Biochemist: The target is the MsrB domain of peptide methionine sulfoxide reductase MsrA/MsrB from Helicobacter pylori.

Target sequence: DEVLKKKLTKLQYEVTQNKHTEKPFENEYYNKEEEGIYVDITTGEPLFSSADKYDSGCGWPSFSKPINKDVVKYEDDESLNRKRIEVLSRIGKAHLGHVFNDGPKELGGLRYCINSAALRFIPL

Starting nanobody, numbered sequentially along the chain: EVQLVESGGGLVQPGRSLTLSCAASGFISSLERLGWYRQAPGKQRELVAAIAGGVIYYADSVKGRFTISRDNAKNSIYLQMNSLRPEDTALYYCAASEDIEGPRYWGQGTQVTVSS

A model of the two together, with the target as the first chain:
């Protein structure tokens, strides 16, 4: 809506509202290692913890799980001739990215591949 | 479905060069992500280099020494490895995907051993 357009950069708006994917390896958080939490840029809802962040090599920040299983929602996405599972924030309904089942088995086997532009980092 | 087959590994002395090749059964021009990964004994597999969405990426440990390339006409992906070090010893995998967000197809790997 109009409030989001004033608050968000164009990239943040396009990612969260129009499901755009930012460039791999050229986004704010893909290699960030500082301790803290990642919140929904649109609402401030905590979504992911640095404790669950890992280097997957995908080119975007990757997490093994959300900070709480209830803060995200899932939808089927077949837009690339491949079935993917879209991840959205519960409250803001913002597009975050996708979840895959190729994550580390010792961390639960899931890889949440999340656009940096959908997140804001809050240090401890 | 795309099948990938790596070749070019072997035993080499430190400081020498190797070129890895990856032959694909499908057209690599239709793939959004191409990459080389490696896995050393006792370690997790790590990304070495990737071509994804118009971006070429290298891990810090190989920058300036390794070069990834593609040849759409030969349907092949290459990794030129110069100034090899013992720490580069690993099983090297070619990987690719229609999806920019991560690999889908994997080769069986080719062993590179750097030792005196």
């Amino acid at each position: 809506d109009e409030v989001l357009k004033k608050k968000l950069t164009k990239l943040q708006y396009e990612v969260t509202q129009n499901k755009h994917t930012e460039k791999p390896f050229e986004n704010e958080y893909y290699n960030k290692e500082e301790e803290g939490i990642y919140v929904d840029i649109t609402t401030g809802e905590p979504l992911f913890s640095s404790a669950d962040k890992y280097d997957s090599g995908c080119g975007w920040p990757s997490f093994s799980k959300p900070i709480n299983k209830d803060v995200v929602k899932y939808e089927d996405d077949e837009s690339l001739n491949r079935k993917r599972i879209e991840v959205l924030s519960r409250i803001g309904k913002a597009h975050l990215g996708h979840v895959f089942n190729d994550g580390p088995k010792e961390l639960g086997g899931l890889r949440y591949c999340i656009n940096s532009a959908a997140l804001r980092f809050i240090p401890l | 479905e795309v099948q990938l087959v790596e070749s070019g590994g072997g035993l080499v002395q430190p400081g020498r060069s190797l070129t890895l090749s990856c032959a694909a059964s499908g057209f690599i021009s239709s793939l959004e992500r191409l990459g080389w990964y490696r896995q050393a004994p006792g370690k997790q597999r790590e990304l070495v280099a990737a071509i994804a969405g118009g971006v070429i990426y290298y891990a810090d440990s190989v920058k300036g020494r390794f070069t990834i390339s593609r040849d759409n006409a030969k349907n092949s992906i290459y990794l030129q490895m110069n100034s090899l070090r013992p720490e580069d010893t690993a099983l090297y995998y070619c990987a690719a995907s229609e999806d920019i967000e991560g690999p889908r197809y994997w080769g069986q790997g080719t062993q590179v051993t750097v030792s005196s």

Structural biologist: All structures and outcomes here are a model's predictions, plausible but unconfirmed by measurement.

Biochemist: What does G102→I do in the binder's CDR3?

Structural biologist: Predicted affinity rises. The glycine only grazes target R111, whereas isoleucine rests against target F100 and D102. A side chain here probably covers surface that glycine leaves open. This variant becomes the template, the design on which subsequent replacements are made.

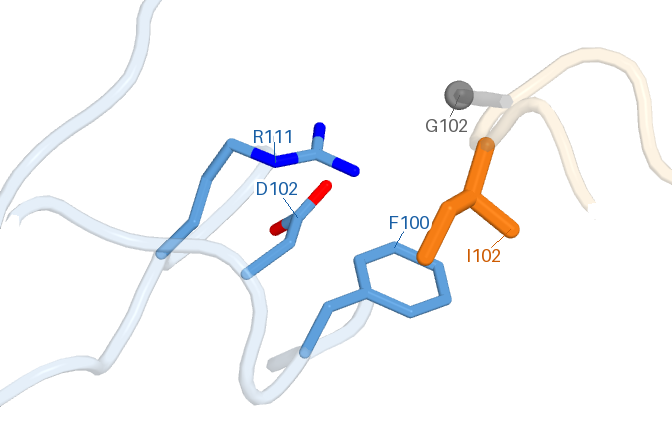
G102→I near target F100, D102 and R111, with the old side chain gray, the new one orange and target residues blue. The close-ups each come from a single predicted structure, whose polar contacts are dashed; the discussion ignores those that don't recur across predictions.

Biochemist: And Y105→D, further along CDR3?

Structural biologist: Predicted affinity falls sharply. In the template, the tyrosine hydrogen-bonds to target R82; with aspartate, the model cannot place the binder reliably. An acid might seem a natural partner for arginine, but it is much shorter and lacks the ring, which may help support the loop. We keep tyrosine.

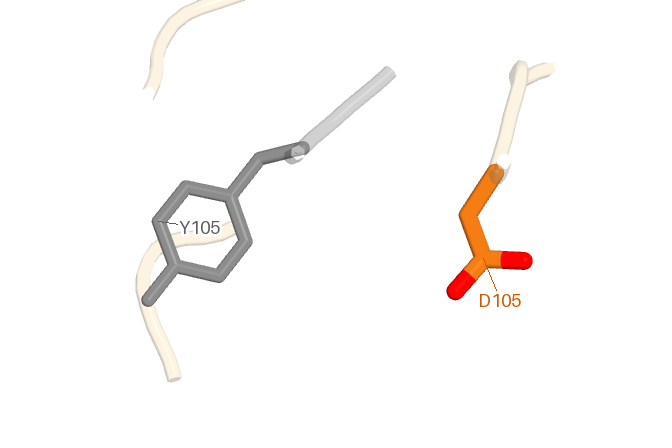
Y105→D, with the old binder laid onto the new pose.

Biochemist: What about D99→W in the same loop?

Structural biologist: That lowers predicted affinity. The aspartate touches target L80 and forms a salt bridge with target R84, while tryptophan lies against target R82 instead. Binder E101 gains a salt bridge to R82 but loses its hydrogen bond to target H98, and binder I102 leaves target F100. The bulky ring seems to rearrange the loop at a net cost, even though binder R104 no longer sits near the like charge of R82. Aspartate stays.

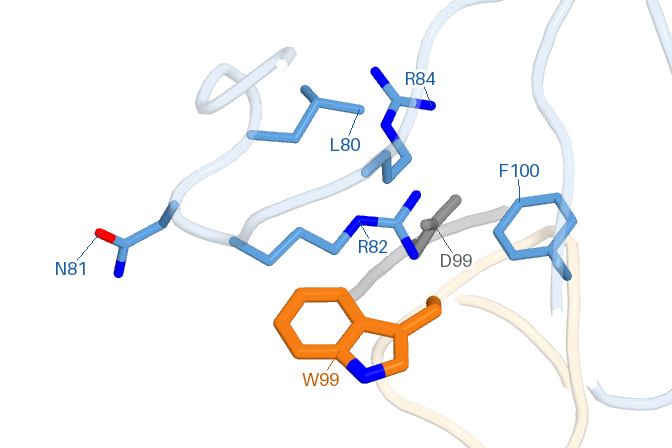
D99→W with target L80, R82, R84 and F100.

Biochemist: How does R104→Y fare, also in CDR3?

Structural biologist: There is a slight rise in predicted affinity. The arginine lies against target R82, bringing two positive charges together. Tyrosine keeps that contact with a neutral ring, which probably relieves the repulsion. This variant is the new template.

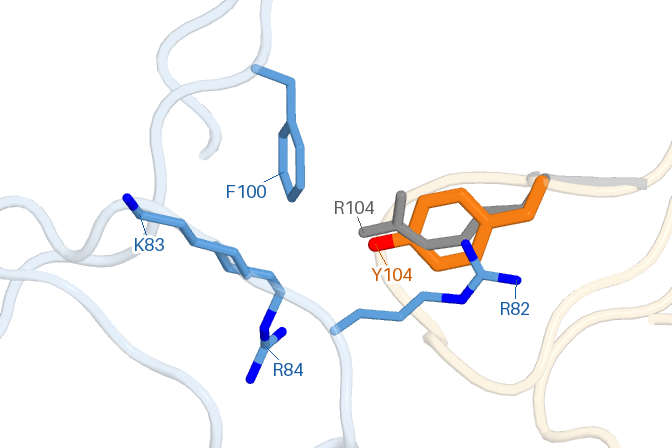
R104→Y with target R82, K83, R84 and F100.

Biochemist: In CDR2, what comes of Y57→H?

Structural biologist: Predicted affinity rises slightly. Tyrosine contacts target F25, and histidine meets both F25 and target Y30. The smaller ring may fit more comfortably against this pair of aromatic side chains. Histidine joins the template.

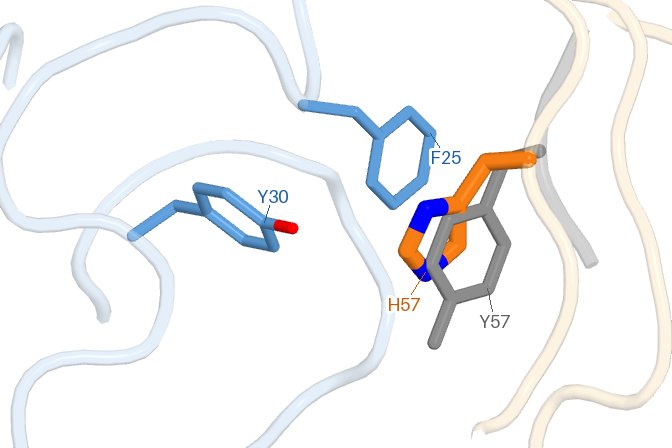
Y57→H with target F25 and Y30.

Biochemist: And A50→G, in that same region?

Structural biologist: It brings a steep fall in predicted affinity. The alanine's methyl group sits against target F25, and without it no dependable binding arrangement emerges. Glycine both removes that nonpolar contact and loosens the backbone, and either could matter. The template keeps alanine.

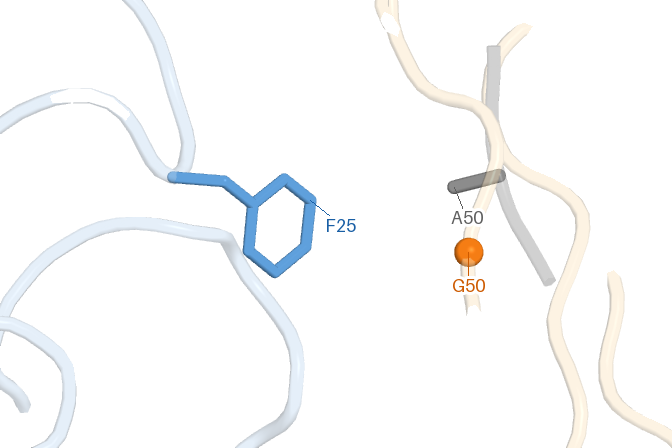
A50→G beside target F25.

Biochemist: Back in CDR3, what happens with E101→L?

Structural biologist: Predicted affinity falls a long way. The glutamate nestles against target W60, F100 and C113, forms a salt bridge with target R84 and hydrogen-bonds to target H98, while its backbone bonds to target R111. With leucine, the binder's placement becomes uncertain. Leucine offers nonpolar bulk but cannot accept side-chain hydrogen bonds, so it likely leaves this pocket's polar groups unsatisfied. Glutamate remains.

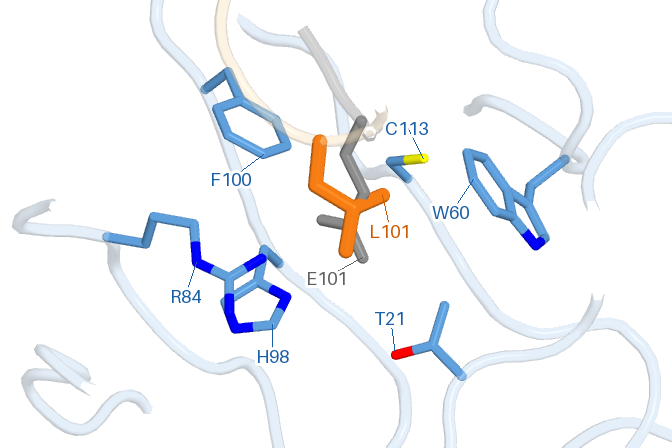
E101→L among target W60, R84, H98, F100 and C113.

Biochemist: What does A52→F do in CDR2?

Structural biologist: The fall in predicted affinity is large. Alanine only brushes target P24, and phenylalanine makes fuller contact with P24 and target F25. However, binder R33 loses its hydrogen bond to target G57 and its packing against target C58, and binder V55 loses target E26. The ring apparently gains its contacts by displacing others, so we retain alanine.

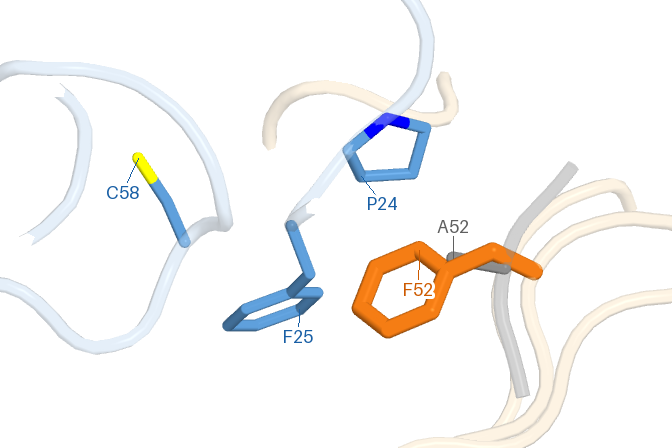
A52→F with target P24, F25 and C58.

Biochemist: And nearby V55→S?

Structural biologist: Predicted affinity drops steeply. Valine leans on target F25 and E26, whereas the serine variant has no trustworthy docked structure. Serine is smaller and polar, and presumably covers the F25 ring poorly compared with valine's branched hydrocarbon. The template is unchanged.

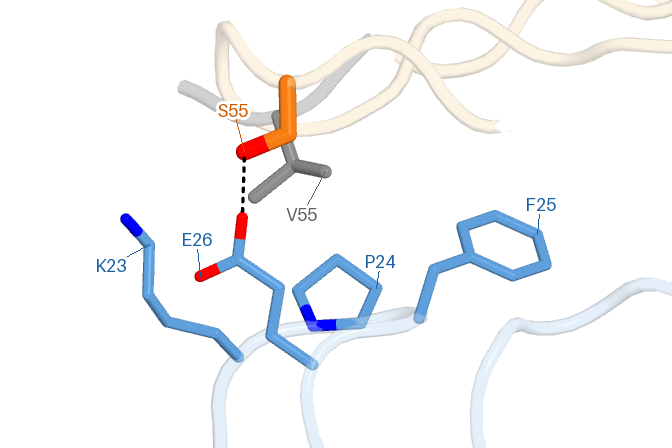
V55→S with target K23, P24, F25 and E26.

Biochemist: How about E101→Q in CDR3?

Structural biologist: Predicted affinity holds about steady. Glutamine preserves the packing against target W60, F100 and C113 and the hydrogen bonds to target H98 and R111. The salt bridge to target R84 becomes a hydrogen bond. Set beside the leucine result, this suggests that shape and hydrogen bonding matter more here than negative charge. With no clear gain, glutamate stays.

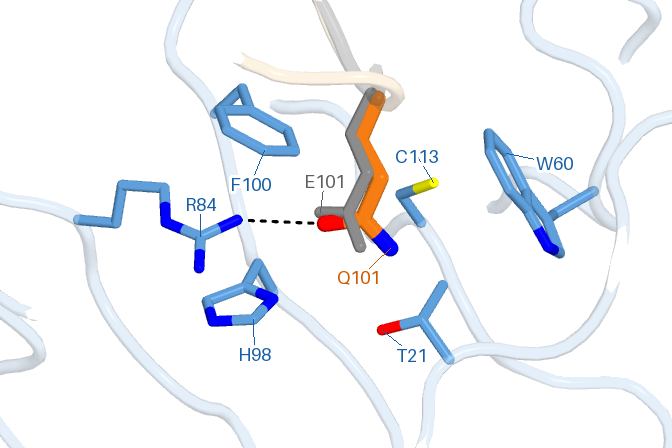
E101→Q among target W60, R84, H98, F100 and C113.

Biochemist: Over in CDR1, what follows from R33→L?

Structural biologist: Predicted affinity falls. Arginine hydrogen-bonds to the backbone of target G57 and C58 and also rests against C58, while leucine makes no lasting contact with the target. It probably lacks the reach, and its side chain has no hydrogen-bond donors. Arginine is retained.

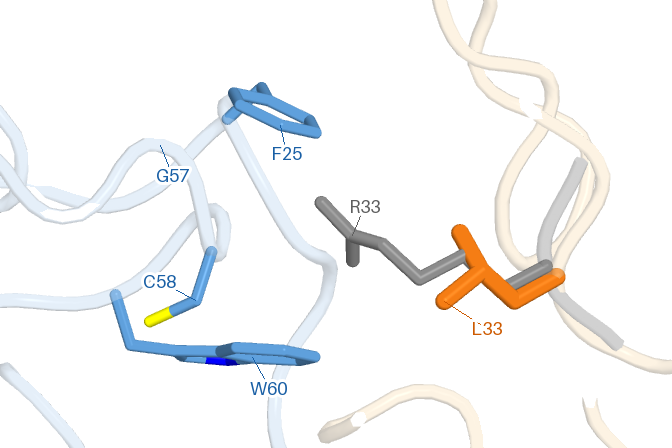
R33→L with target F25, G57, C58 and W60.

Biochemist: What of A52→M in CDR2?

Structural biologist: This lowers predicted affinity greatly. Where alanine scarcely reaches target P24, methionine contacts target P24, F25 and W60. Yet binder R33 stops packing against target C58, and the binder's framework L47 loses target F25 and G57. A flexible chain thus appears to crowd its neighbours much as the rigid ring does. Alanine stays in the template.

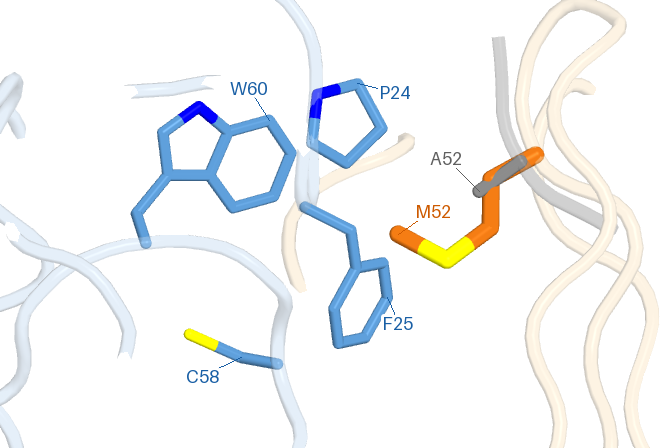
A52→M with target P24, F25, C58 and W60.

Biochemist: And Y104→F in CDR3?

Structural biologist: Predicted affinity is essentially unchanged. Either ring lies against target R82, so the hydroxyl seems dispensable. Binder E98 loses a salt bridge to R82, and binder Y105 loses its hydrogen bond to it. That hints that the cost of Y105→D involves more than that hydrogen bond. We continue with Y104.

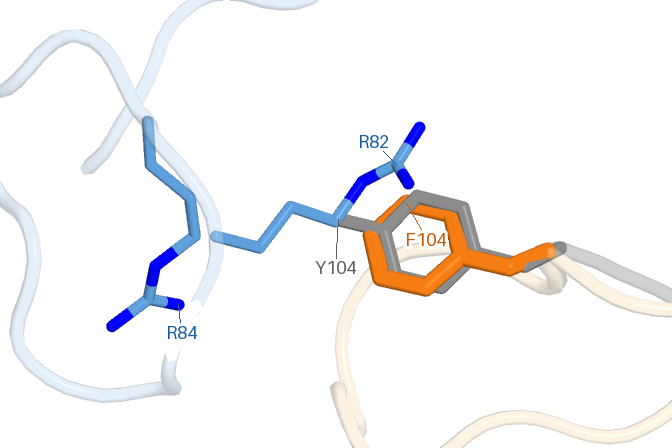
Y104→F with target R82 and R84.

Biochemist: How does A50→W turn out in CDR2?

Structural biologist: Predicted affinity falls heavily. Alanine fits against target F25, but with tryptophan the model finds no convincing way to seat the binder. Since glycine also fares badly, I infer a snug space that suits a methyl group and cannot hold a double ring. The replacement is dropped.

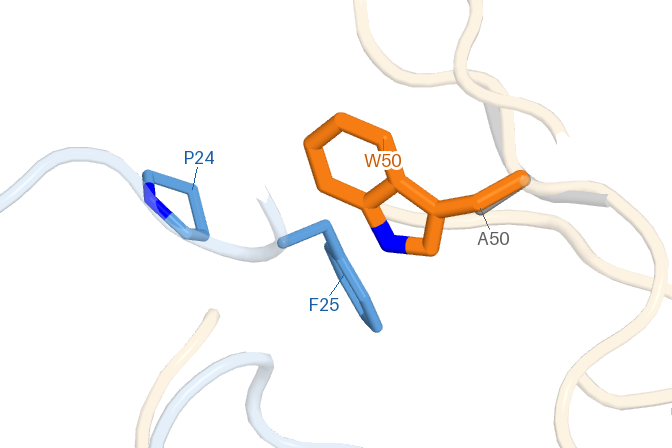
A50→W near target P24 and F25, with the old binder laid onto the new pose.

Biochemist: What happens with I102→N in CDR3?

Structural biologist: Predicted affinity stays about level. Asparagine keeps isoleucine's contact with target F100, gives up target D102 and hydrogen-bonds to target R111. Binder E101 also picks up target T21, and binder Y104 gains a hydrogen bond to target R82. The new bonds may merely offset lost packing and the cost of taking polar groups out of water. Isoleucine remains.

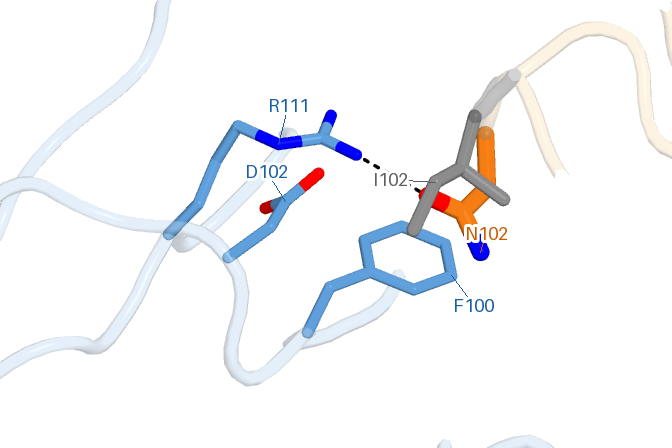
I102→N with target F100, D102 and R111.

Biochemist: Which design is best overall?

Structural biologist: The template carrying G102→I, R104→Y and Y57→H. Its predicted affinity is far above the starting nanobody's, and its interface is modelled with confidence.

Final sequence: EVQLVESGGGLVQPGRSLTLSCAASGFISSLERLGWYRQAPGKQRELVAAIAGGVIHYADSVKGRFTISRDNAKNSIYLQMNSLRPEDTALYYCAASEDIEIPYYWGQGTQVTVSS

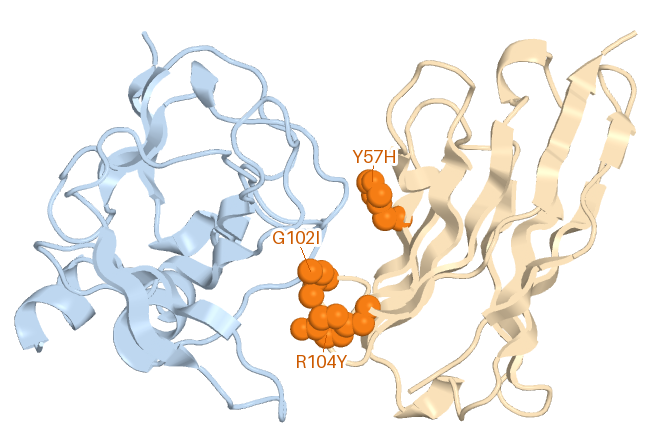
The whole final complex, with the target pale blue, the binder pale orange and the side chains that differ from the start as orange spheres.

Biochemist: So what does this target want from a binder?

Structural biologist: In CDR3, the predictions favor glutamate or glutamine at binder position 101, packed against target W60, F100 and C113 and bonded to target R84 and H98. They favor a side chain at 102 that reaches target F100, with isoleucine and asparagine about equal. Near the target's R82 and R84, they prefer aspartate to tryptophan at binder position 99, a neutral aromatic ring to arginine at 104, and tyrosine to aspartate at 105.

Around target F25, they favor a close fit from binder A50, V55 and H57, alongside framework L47, with a small residue at 52. Binder R33 supplies a long hydrogen-bond donor for the target backbone at G57 and C58.

The changes to avoid in the binder are bulk at 50 or 52, loss of nonpolar contact at 50 or 55, and leucine in place of the hydrogen-bonding side chains at 33 or 101. Extra contacts at one position can come with lower predicted affinity when its neighbours lose theirs.